Designing a minibinder against a Bacillota large polyvalent protein-associated domain

An arginine stands out on the target surface, a positive charge on a strand in a site otherwise rich in acidic and aromatic side chains. The target is a large polyvalent protein-associated domain-containing protein from Bacillota, and the binder is a helical minibinder of 93 residues. Nothing here was measured: all structures and effects on binding are computed predictions.

Target sequence: MNTRICYLYRDSDNYKVHNMCVIHGELTDSQIDQILECCDMGEYFIPSQVGLPERKFDEFDSERDHCWFELNRDGFESCNQEADTFLTAEQLTANFQACKNNWRDDLAPNGMEGPTL

Starting binder: MLPFLEKIQKVAEKILRNGEDAMEAVEEEGLDDEEIIGQLRNLGQARRKYEEAKANPNSTREEKRKHLLHFLRLQSPLADDIYDELDRVRAAQ

Predicted structure:
């Protein structure tokens, strides 16, 4: 049994890109509670910082784009699908715990701190 | 039912995608539901506060994040609920 995780990118104009990734193993209810507690406002996270893929619009637009994605409890589902990544339920939970109160929302899309003008 | 939902969608799009003042958009489309108007007003205020924080050189990164996330969260009740209801009504036709 693996876990399918669905999460959402929403720009400031309410254009949306749905994201999905299947990880190894089942997340327990306690692990899901911990993951959501680590998110900003219990919902917002940055997928690349926890090892999850990011799908959003092709071009960065400083007026509409940001780095935050939405995660909710209904986005987690046990499944028999083959995993899309090497991440396990335990590794993902630990990655979120490491990001709690430490989310880096000041990085440019290429991993540099802020825009380099 | 469909015309009412389409009015709400048009107002939300004017606020979100055209940057229009919420109460002007409500008046232009003739929306008169008190609860929905309240939600649209809150959405417009959140967008304005986020835009003001983004434009203010004295705003901290933390302040900009708080306004952004608050604004994003308000989009869900209006956008997701209204679009889901429109899809249900259109599929039934």
């Amino acid at each position: 049994m693996n876990t399918r995780i669905c999460y959402l990118y929403r720009d400031s104009d309410n254009y949306k890109v749905h994201n999905m990734c299947v990880i190894h193993g089942e997340l327990t209810d306690s692990q899901i509670d911990q993951i959501l507690e680590c998110c900003d406002m219990g919902e917002y996270f940055i997928p690349s910082q926890v090892g999850l893929p990011e799908r959003k619009f092709d071009e960065f637009d400083s007026e509409r784009d940001h780095c935050w994605f939405e995660l909710n409890r209904d986005g987690f589902e046990s499944c028999n699908q083959e995993a899309d990544t090497f991440l396990t339920a335990e590794q993902l939970t630990a990655n979120f715990q490491a990001c709690k109160n430490n989310w880096r929302d000041d990085l440019a899309p290429n991993g540099m701190e802020g825009p380099t003008l | 039912m469909l015309p009412f939902l389409e009015k709400i969608q048009k107002v939300a799009e004017k606020i979100l995608r055209n940057g229009e003042d919420a109460m002007e958009a409500v008046e232009e489309e003739g929306l008169d539901d008190e609860e929905i108007i309240g939600q649209l007003r809150n959405l417009g205020q959140a967008r304005r506060k986020y835009e003001e924080a983004k434009a203010n050189p004295n705003s901290t990164r933390e302040e900009k994040r708080k306004h952004l996330l608050h604004f994003l969260r308000l989009q869900s009740p209006l956008a997701d609920d209204i679009y889901d209801e429109l899809d249900r009504v259109r599929a039934a036709q």

That arginine is target R10, met by L72, Q75 and D80 on the binder's helix 4. Earlier turns of that helix cover target M41, Y44, H66 and W68, while helices 1 and 3 reach the target loop around S12 and D13. All mutations are in the binder, and each mutant is compared with the working design, the best one so far.

R61->P + R65->E + Q75->S + A79->S is predicted to bind much more weakly than the starting design. The mutant has no reliable placement, so the explanation rests on the old contacts. Binder R65 forms a salt bridge with target D40, which glutamate would repel, and serine is probably too short for Q75's hydrogen bonds to the backbone of target S12 and N14.

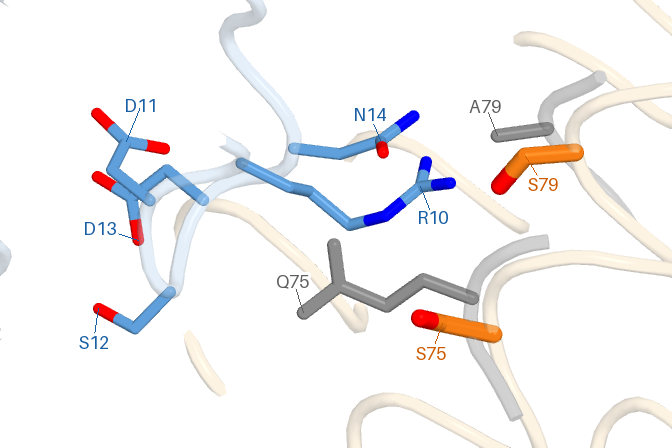
Q75->S and A79->S are overlaid on the earlier pose near target R10, S12 and N14, with old side chains gray, new ones orange and target residues blue. Throughout, dashed lines are the polar contacts of just the one model drawn; a bond that most other predictions lack is treated as absent in the text.

With L16->K + R17->N + R65->A + L68->Y, computed binding goes down sharply. Binder L16 and R17 normally rest against target D13, and L68 against target H66. The new arrangement is uncertain, but alanine can supply neither R65's charge beside target D40 nor its long chain across W68, a plausible part of the loss.

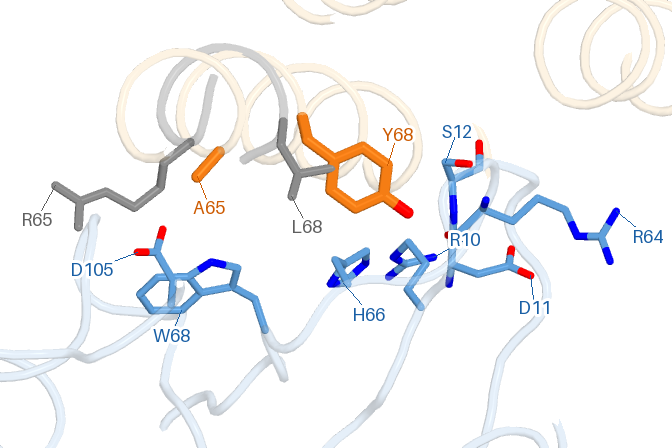
R65->A and L68->Y are superimposed on the earlier pose near target H66, W68 and D105.

R17->M + R47->M + L72->A + D80->R is expected to be a far weaker binder, and no clear complex emerges. Binder D80 pairs with target R10 and K16, so arginine there likely turns attraction into repulsion. The mutant also gives up the leucine lying against target R10, Y44 and H66, and the charge with which R47 engages target D13.

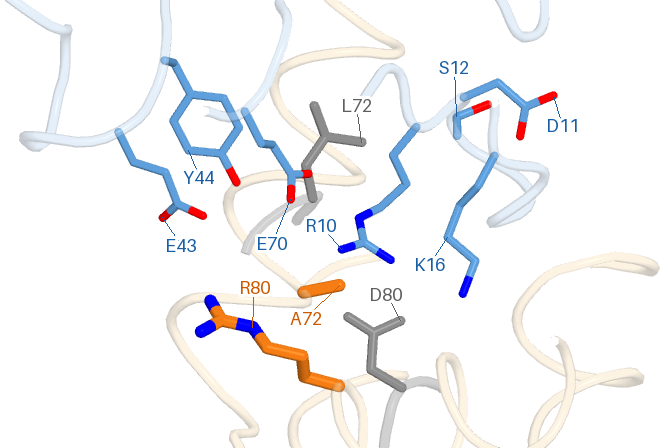
D80->R and L72->A are placed on the earlier pose beside target R10, K16 and Y44.

R61->Q + Q75->E + D80->Q is computed to be unfavorable. Its position on the target is doubtful despite the modest changes in shape. Glutamine cannot keep D80's salt bridges, and glutamate lacks the amide donor that Q75 can offer the target backbone; either could matter.

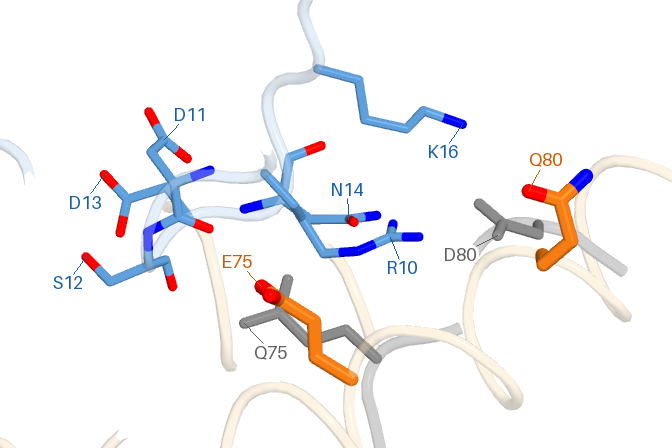
Q75->E and D80->Q appear with target R10, S12, N14 and K16.

R17->F + L69->V + D80->T is expected to reduce affinity greatly, leaving the binding mode unresolved. Binder L69 nestles among target D40, M41, Y44 and W68, and valine, shorter and less suited to a helix, may fill that space poorly. The charges of R17, beside target D13, and of D80 disappear too.

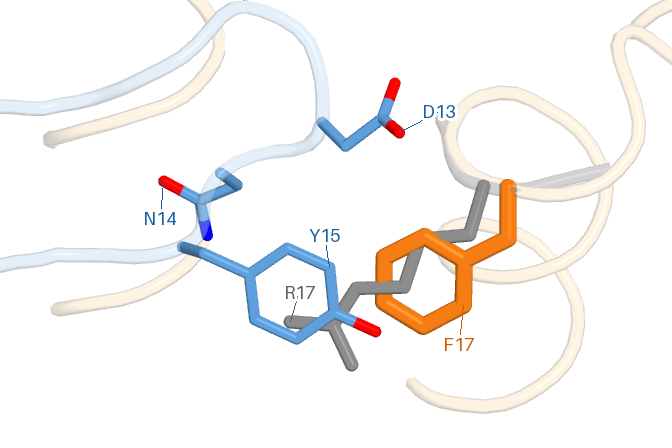
R17->F is laid over the earlier pose next to target D13, N14 and Y15.

Computed binding falls steeply for L16->E + R47->E + K54->D + Q75->M. No dependable pose results, but repulsion is a reasonable suspect: binder positions 16 and 47 face target D13, position 54 faces target E63, and all become acidic. Methionine also lacks Q75's hydrogen-bonding amide.

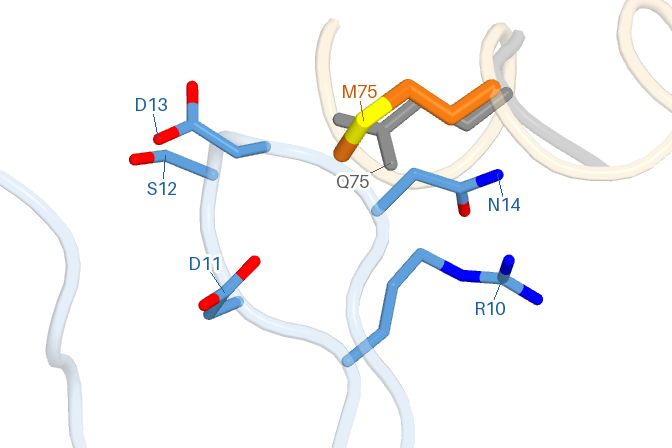
Q75->M is shown with the target stretch from R10 to N14.

R47->K + R61->K + F71->L + Y83->I is predicted to bind more weakly. K47 retains arginine's bonds to target S12 and D13, and L71 still touches S12. However, K61 reaches target D105 without D106, and I83 loses tyrosine's faint contact with target N14 and K16. Binder E51 also comes close to the like-charged target E63. These changes may outweigh a new contact between binder Y50 and target S12.

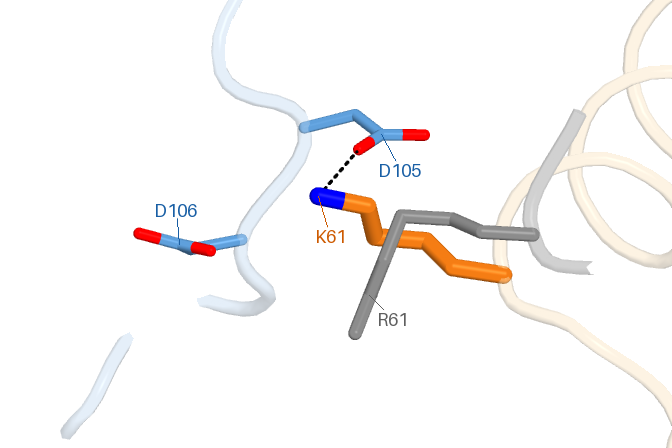
R61->K is drawn beside target D105 and D106.

K66->R + P77->I is expected to enhance affinity. Neither position holds a steady contact before or after, although binder S76 gains a hydrogen bond to target R10. Replacing the neighboring proline may make helix 4 more regular, but its effect cannot be separated from that of R66. Both mutations enter the working design.

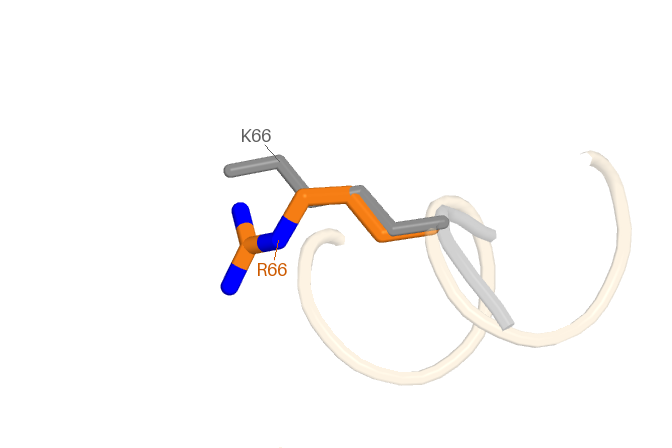
K66->R is shown with no target residue near enough to draw.

For F4->Y + Q39->K + A79->L, computed binding goes up substantially. Alanine only grazes target N14, whereas leucine packs against it, and binder positions 4 and 39 remain off the interface. Better coverage of N14 is the visible explanation, though indirect effects of the other mutations cannot be excluded. All three are carried forward. In this working design, binder R66 pairs with target D40, and R65 with both D40 and D105.

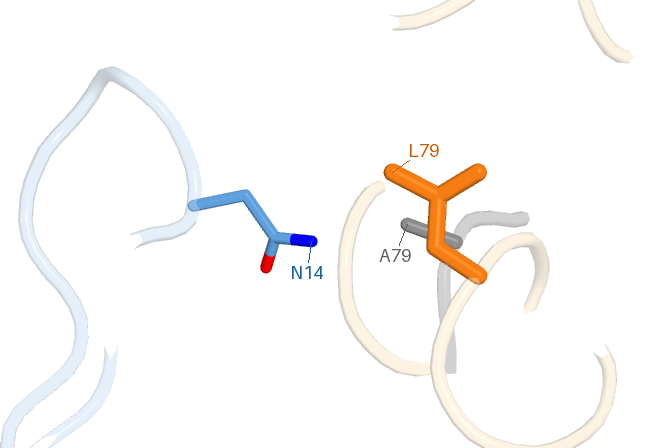
A79->L appears alongside target N14.

R65->L + R73->I + Q75->N is computed to be strongly unfavorable and cannot be placed with confidence. Binder R73 lies against target M41, hydrogen bonds to its backbone and forms a salt bridge with target E43. Hydrophobic replacements for R65 and R73 presumably leave the target's acids without partners, while asparagine may fall short of the backbone that Q75 reaches.

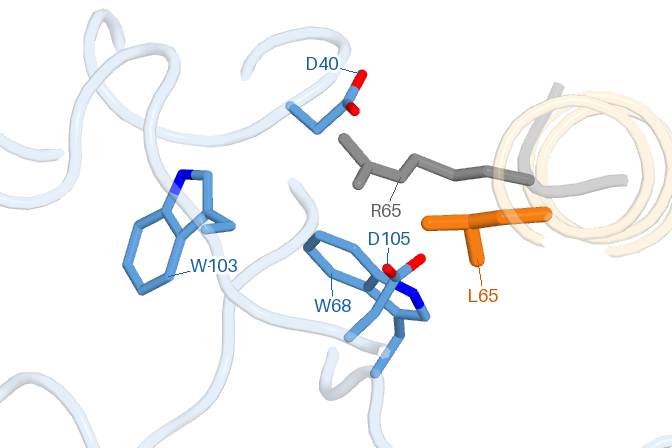
R65->L is overlaid on the earlier pose among target D40, W68, W103 and D105.

L72->E + R73->L + Q75->F is expected to be a much weaker binder. Its geometry is uncertain, but glutamate would probably be costly to bury against target Y44 and H66, even with R10 nearby. Leucine and phenylalanine also cannot reproduce the polar side-chain bonds of R73 and Q75.

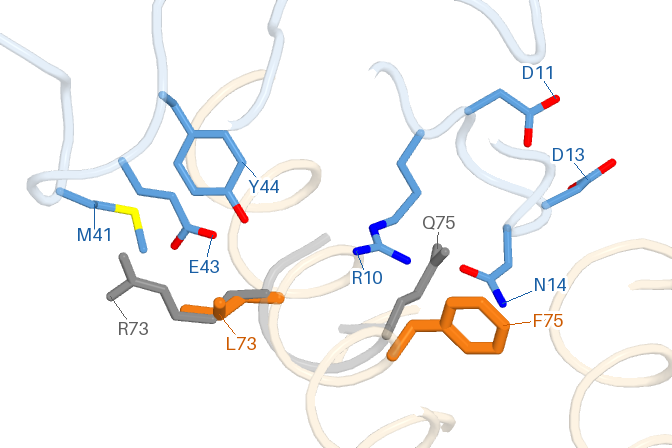
R73->L and Q75->F are set on the earlier pose near target R10, N14, M41 and E43.

L16->A + R66->Y + A92->S is predicted to bind far more weakly. Where L16 rests on target D13, alanine merely brushes S12, and Y66 loses the salt bridge to target D40. Binder L72 also slips away from target R10, while position 92 stays out of contact. The combined losses apparently exceed the value of a hydrogen bond regained between binder R47 and the target S12 backbone.

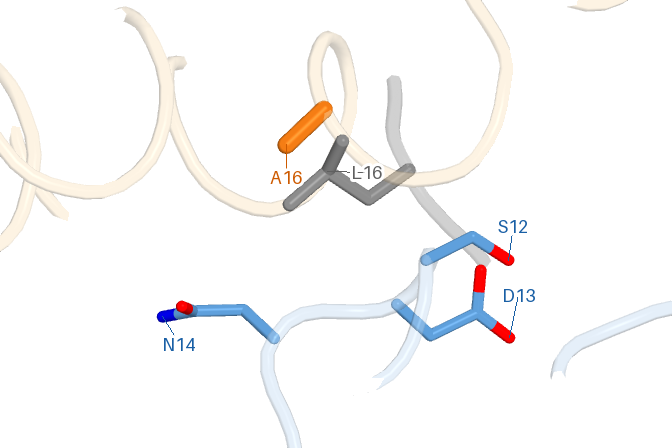
L16->A is shown next to target S12, D13 and N14.

K64->R + S76->G leaves computed binding about the same. The new arginine contacts the target's terminal L117 and hydrogen bonds to its backbone, binder R47 regains its bond to target S12, and glycine, like serine, only skims target R10. A chain end may be too mobile to offer much. The working design is unchanged.

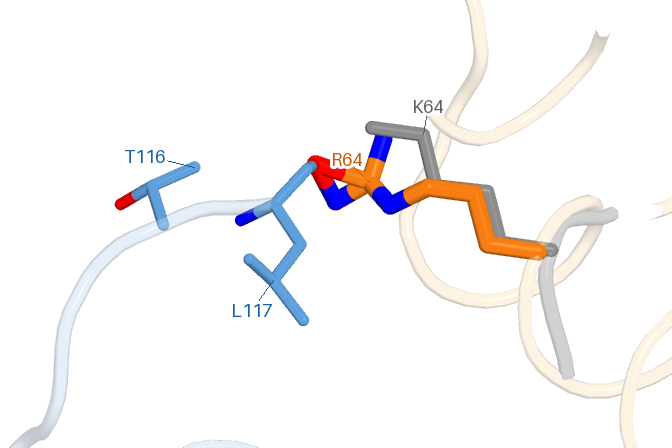
K64->R is drawn with target T116 and L117.

R17->E + E51->R + R66->K + S76->R is computed to be roughly neutral. R51 gains a salt bridge to target E63, binder K54 bonds to the target S62 backbone, and R76 pairs with target E43 but crowds the positive R10. E17 keeps its contacts with target Y15 while losing the backbone bond to D13. K66 releases target D40, and binder L72 and L79 lose target R10 and N14, respectively. Gains and losses seem to cancel, and the mutant is not retained.

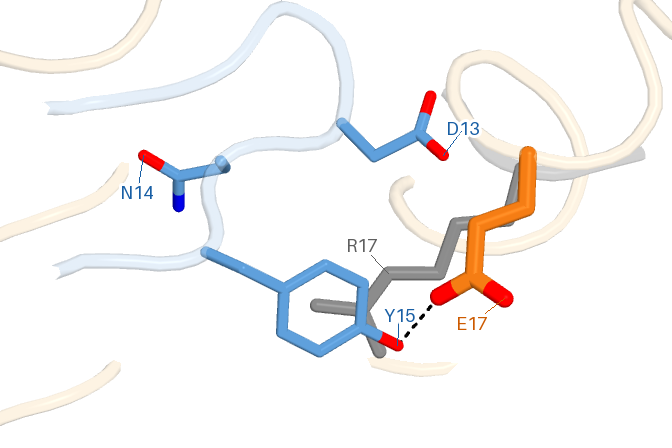
R17->E appears with target D13, N14 and Y15.

L72->A + R73->L + Y83->F is expected to reduce affinity markedly, with no well-defined complex. Binder Y83 has only a glancing contact with target N14. The likelier causes are the lost bulk of L72 against target Y44 and H66 and the lost charge of R73 beside target E43.

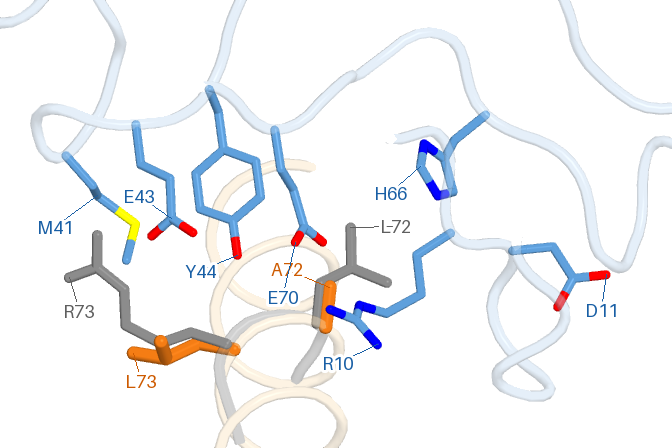
R73->L and L72->A are superimposed on the earlier pose by target M41, E43, Y44 and H66.

With R65->Y + Q75->W + D80->Y, computed binding drops a long way, and the binder's placement becomes unclear. Tyrosines cannot replace the salt bridges of R65 and D80, and tryptophan may be too large for Q75's place between target R10 and N14.

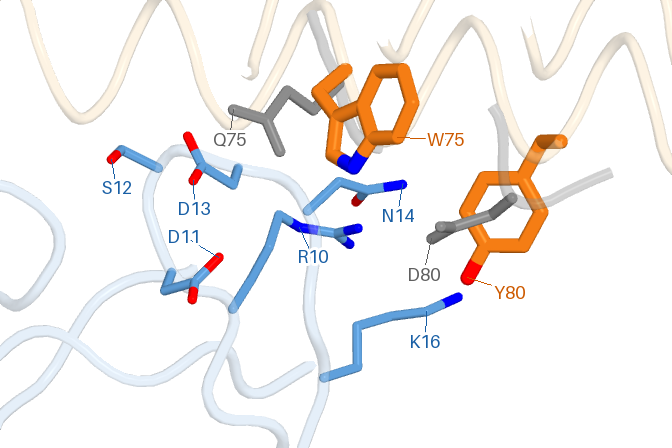
D80->Y and Q75->W are laid over the earlier pose near target R10, N14 and K16.

R17->M + R66->E + L72->E is predicted to bind much more weakly. Without a trustworthy pose, the old contacts suggest why: E66 would face the acidic target D40, and E72 again puts charge where leucine meets aromatic rings. Methionine also lacks R17's capacity for hydrogen bonding near target D13 and Y15.

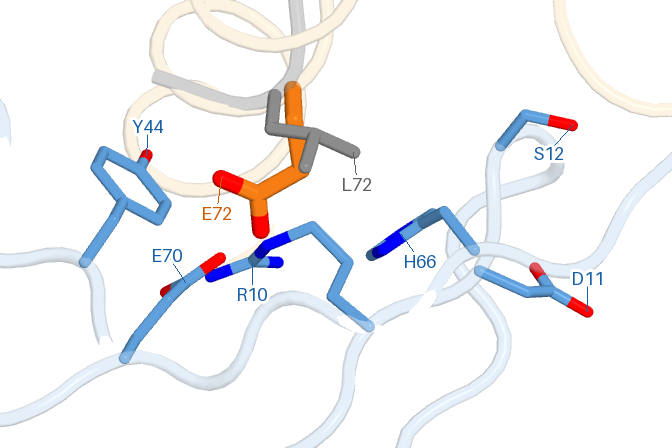
L72->E is placed on the earlier pose among target R10, Y44 and H66.

D21->E + E51->R + S76->G + D81->P is predicted to bind more tightly. R51 again pairs with target E63, and binder K54 again reaches the target S62 backbone. G76 only skims target R10, and positions 21 and 81 make no lasting contact, so the contacts say nothing about the proline's role. The salt bridge is a plausible contributor, this time without the losses that accompanied it earlier, but no mutant isolates it. All four mutations are kept.

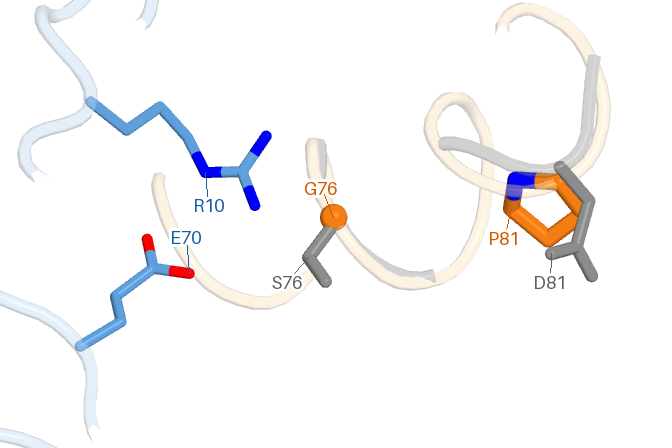
S76->G and D81->P are shown with target R10 and E70.

This last working design is the best overall and is expected to be a far stronger binder than the start, with a confidently predicted interface. It carries F4->Y + D21->E + Q39->K + E51->R + K66->R + S76->G + P77->I + A79->L + D81->P.

Final binder: MLPYLEKIQKVAEKILRNGEEAMEAVEEEGLDDEEIIGKLRNLGQARRKYREAKANPNSTREEKRRHLLHFLRLQGILLDPIYDELDRVRAAQ

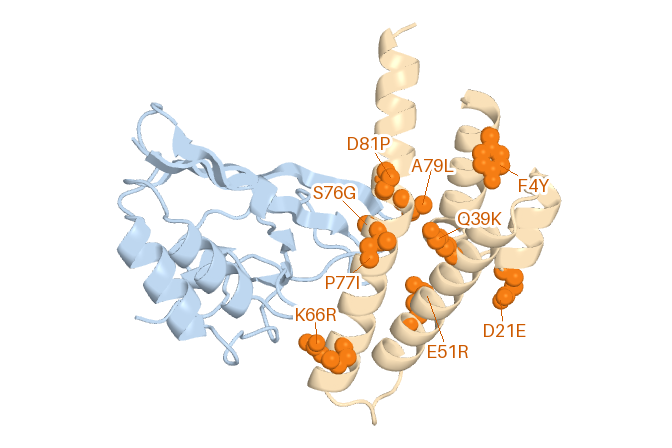
The whole final complex shows the target in pale blue and the binder in pale orange, with side chains that differ from the start as orange spheres.

Because mutations always come in groups, the preferences of individual positions are inferences. The predictions favor a binder whose helix 4 has a hydrophobic center, with L69 against target M41, Y44 and W68, L72 against target R10, Y44 and H66, and L79 on target N14. They favor glutamine at 75 for the backbone of target S12 and N14, and aspartate at 80 for target R10 and K16. Around that center they favor positive side chains: binder R65 and R66 for target D40, R73 for target E43, and R51 and K54 near target E63. On helix 1, leucine at 16 appears preferred, while position 17 accepts glutamate in at least one combination.

The changes to avoid, on these predictions, are placing acids opposite target D40 or E63, shrinking the central leucines or charging L72, replacing Q75 even with a close relative, and trading the salt bridges of binder R65, R73 or D80 for hydrophobic bulk.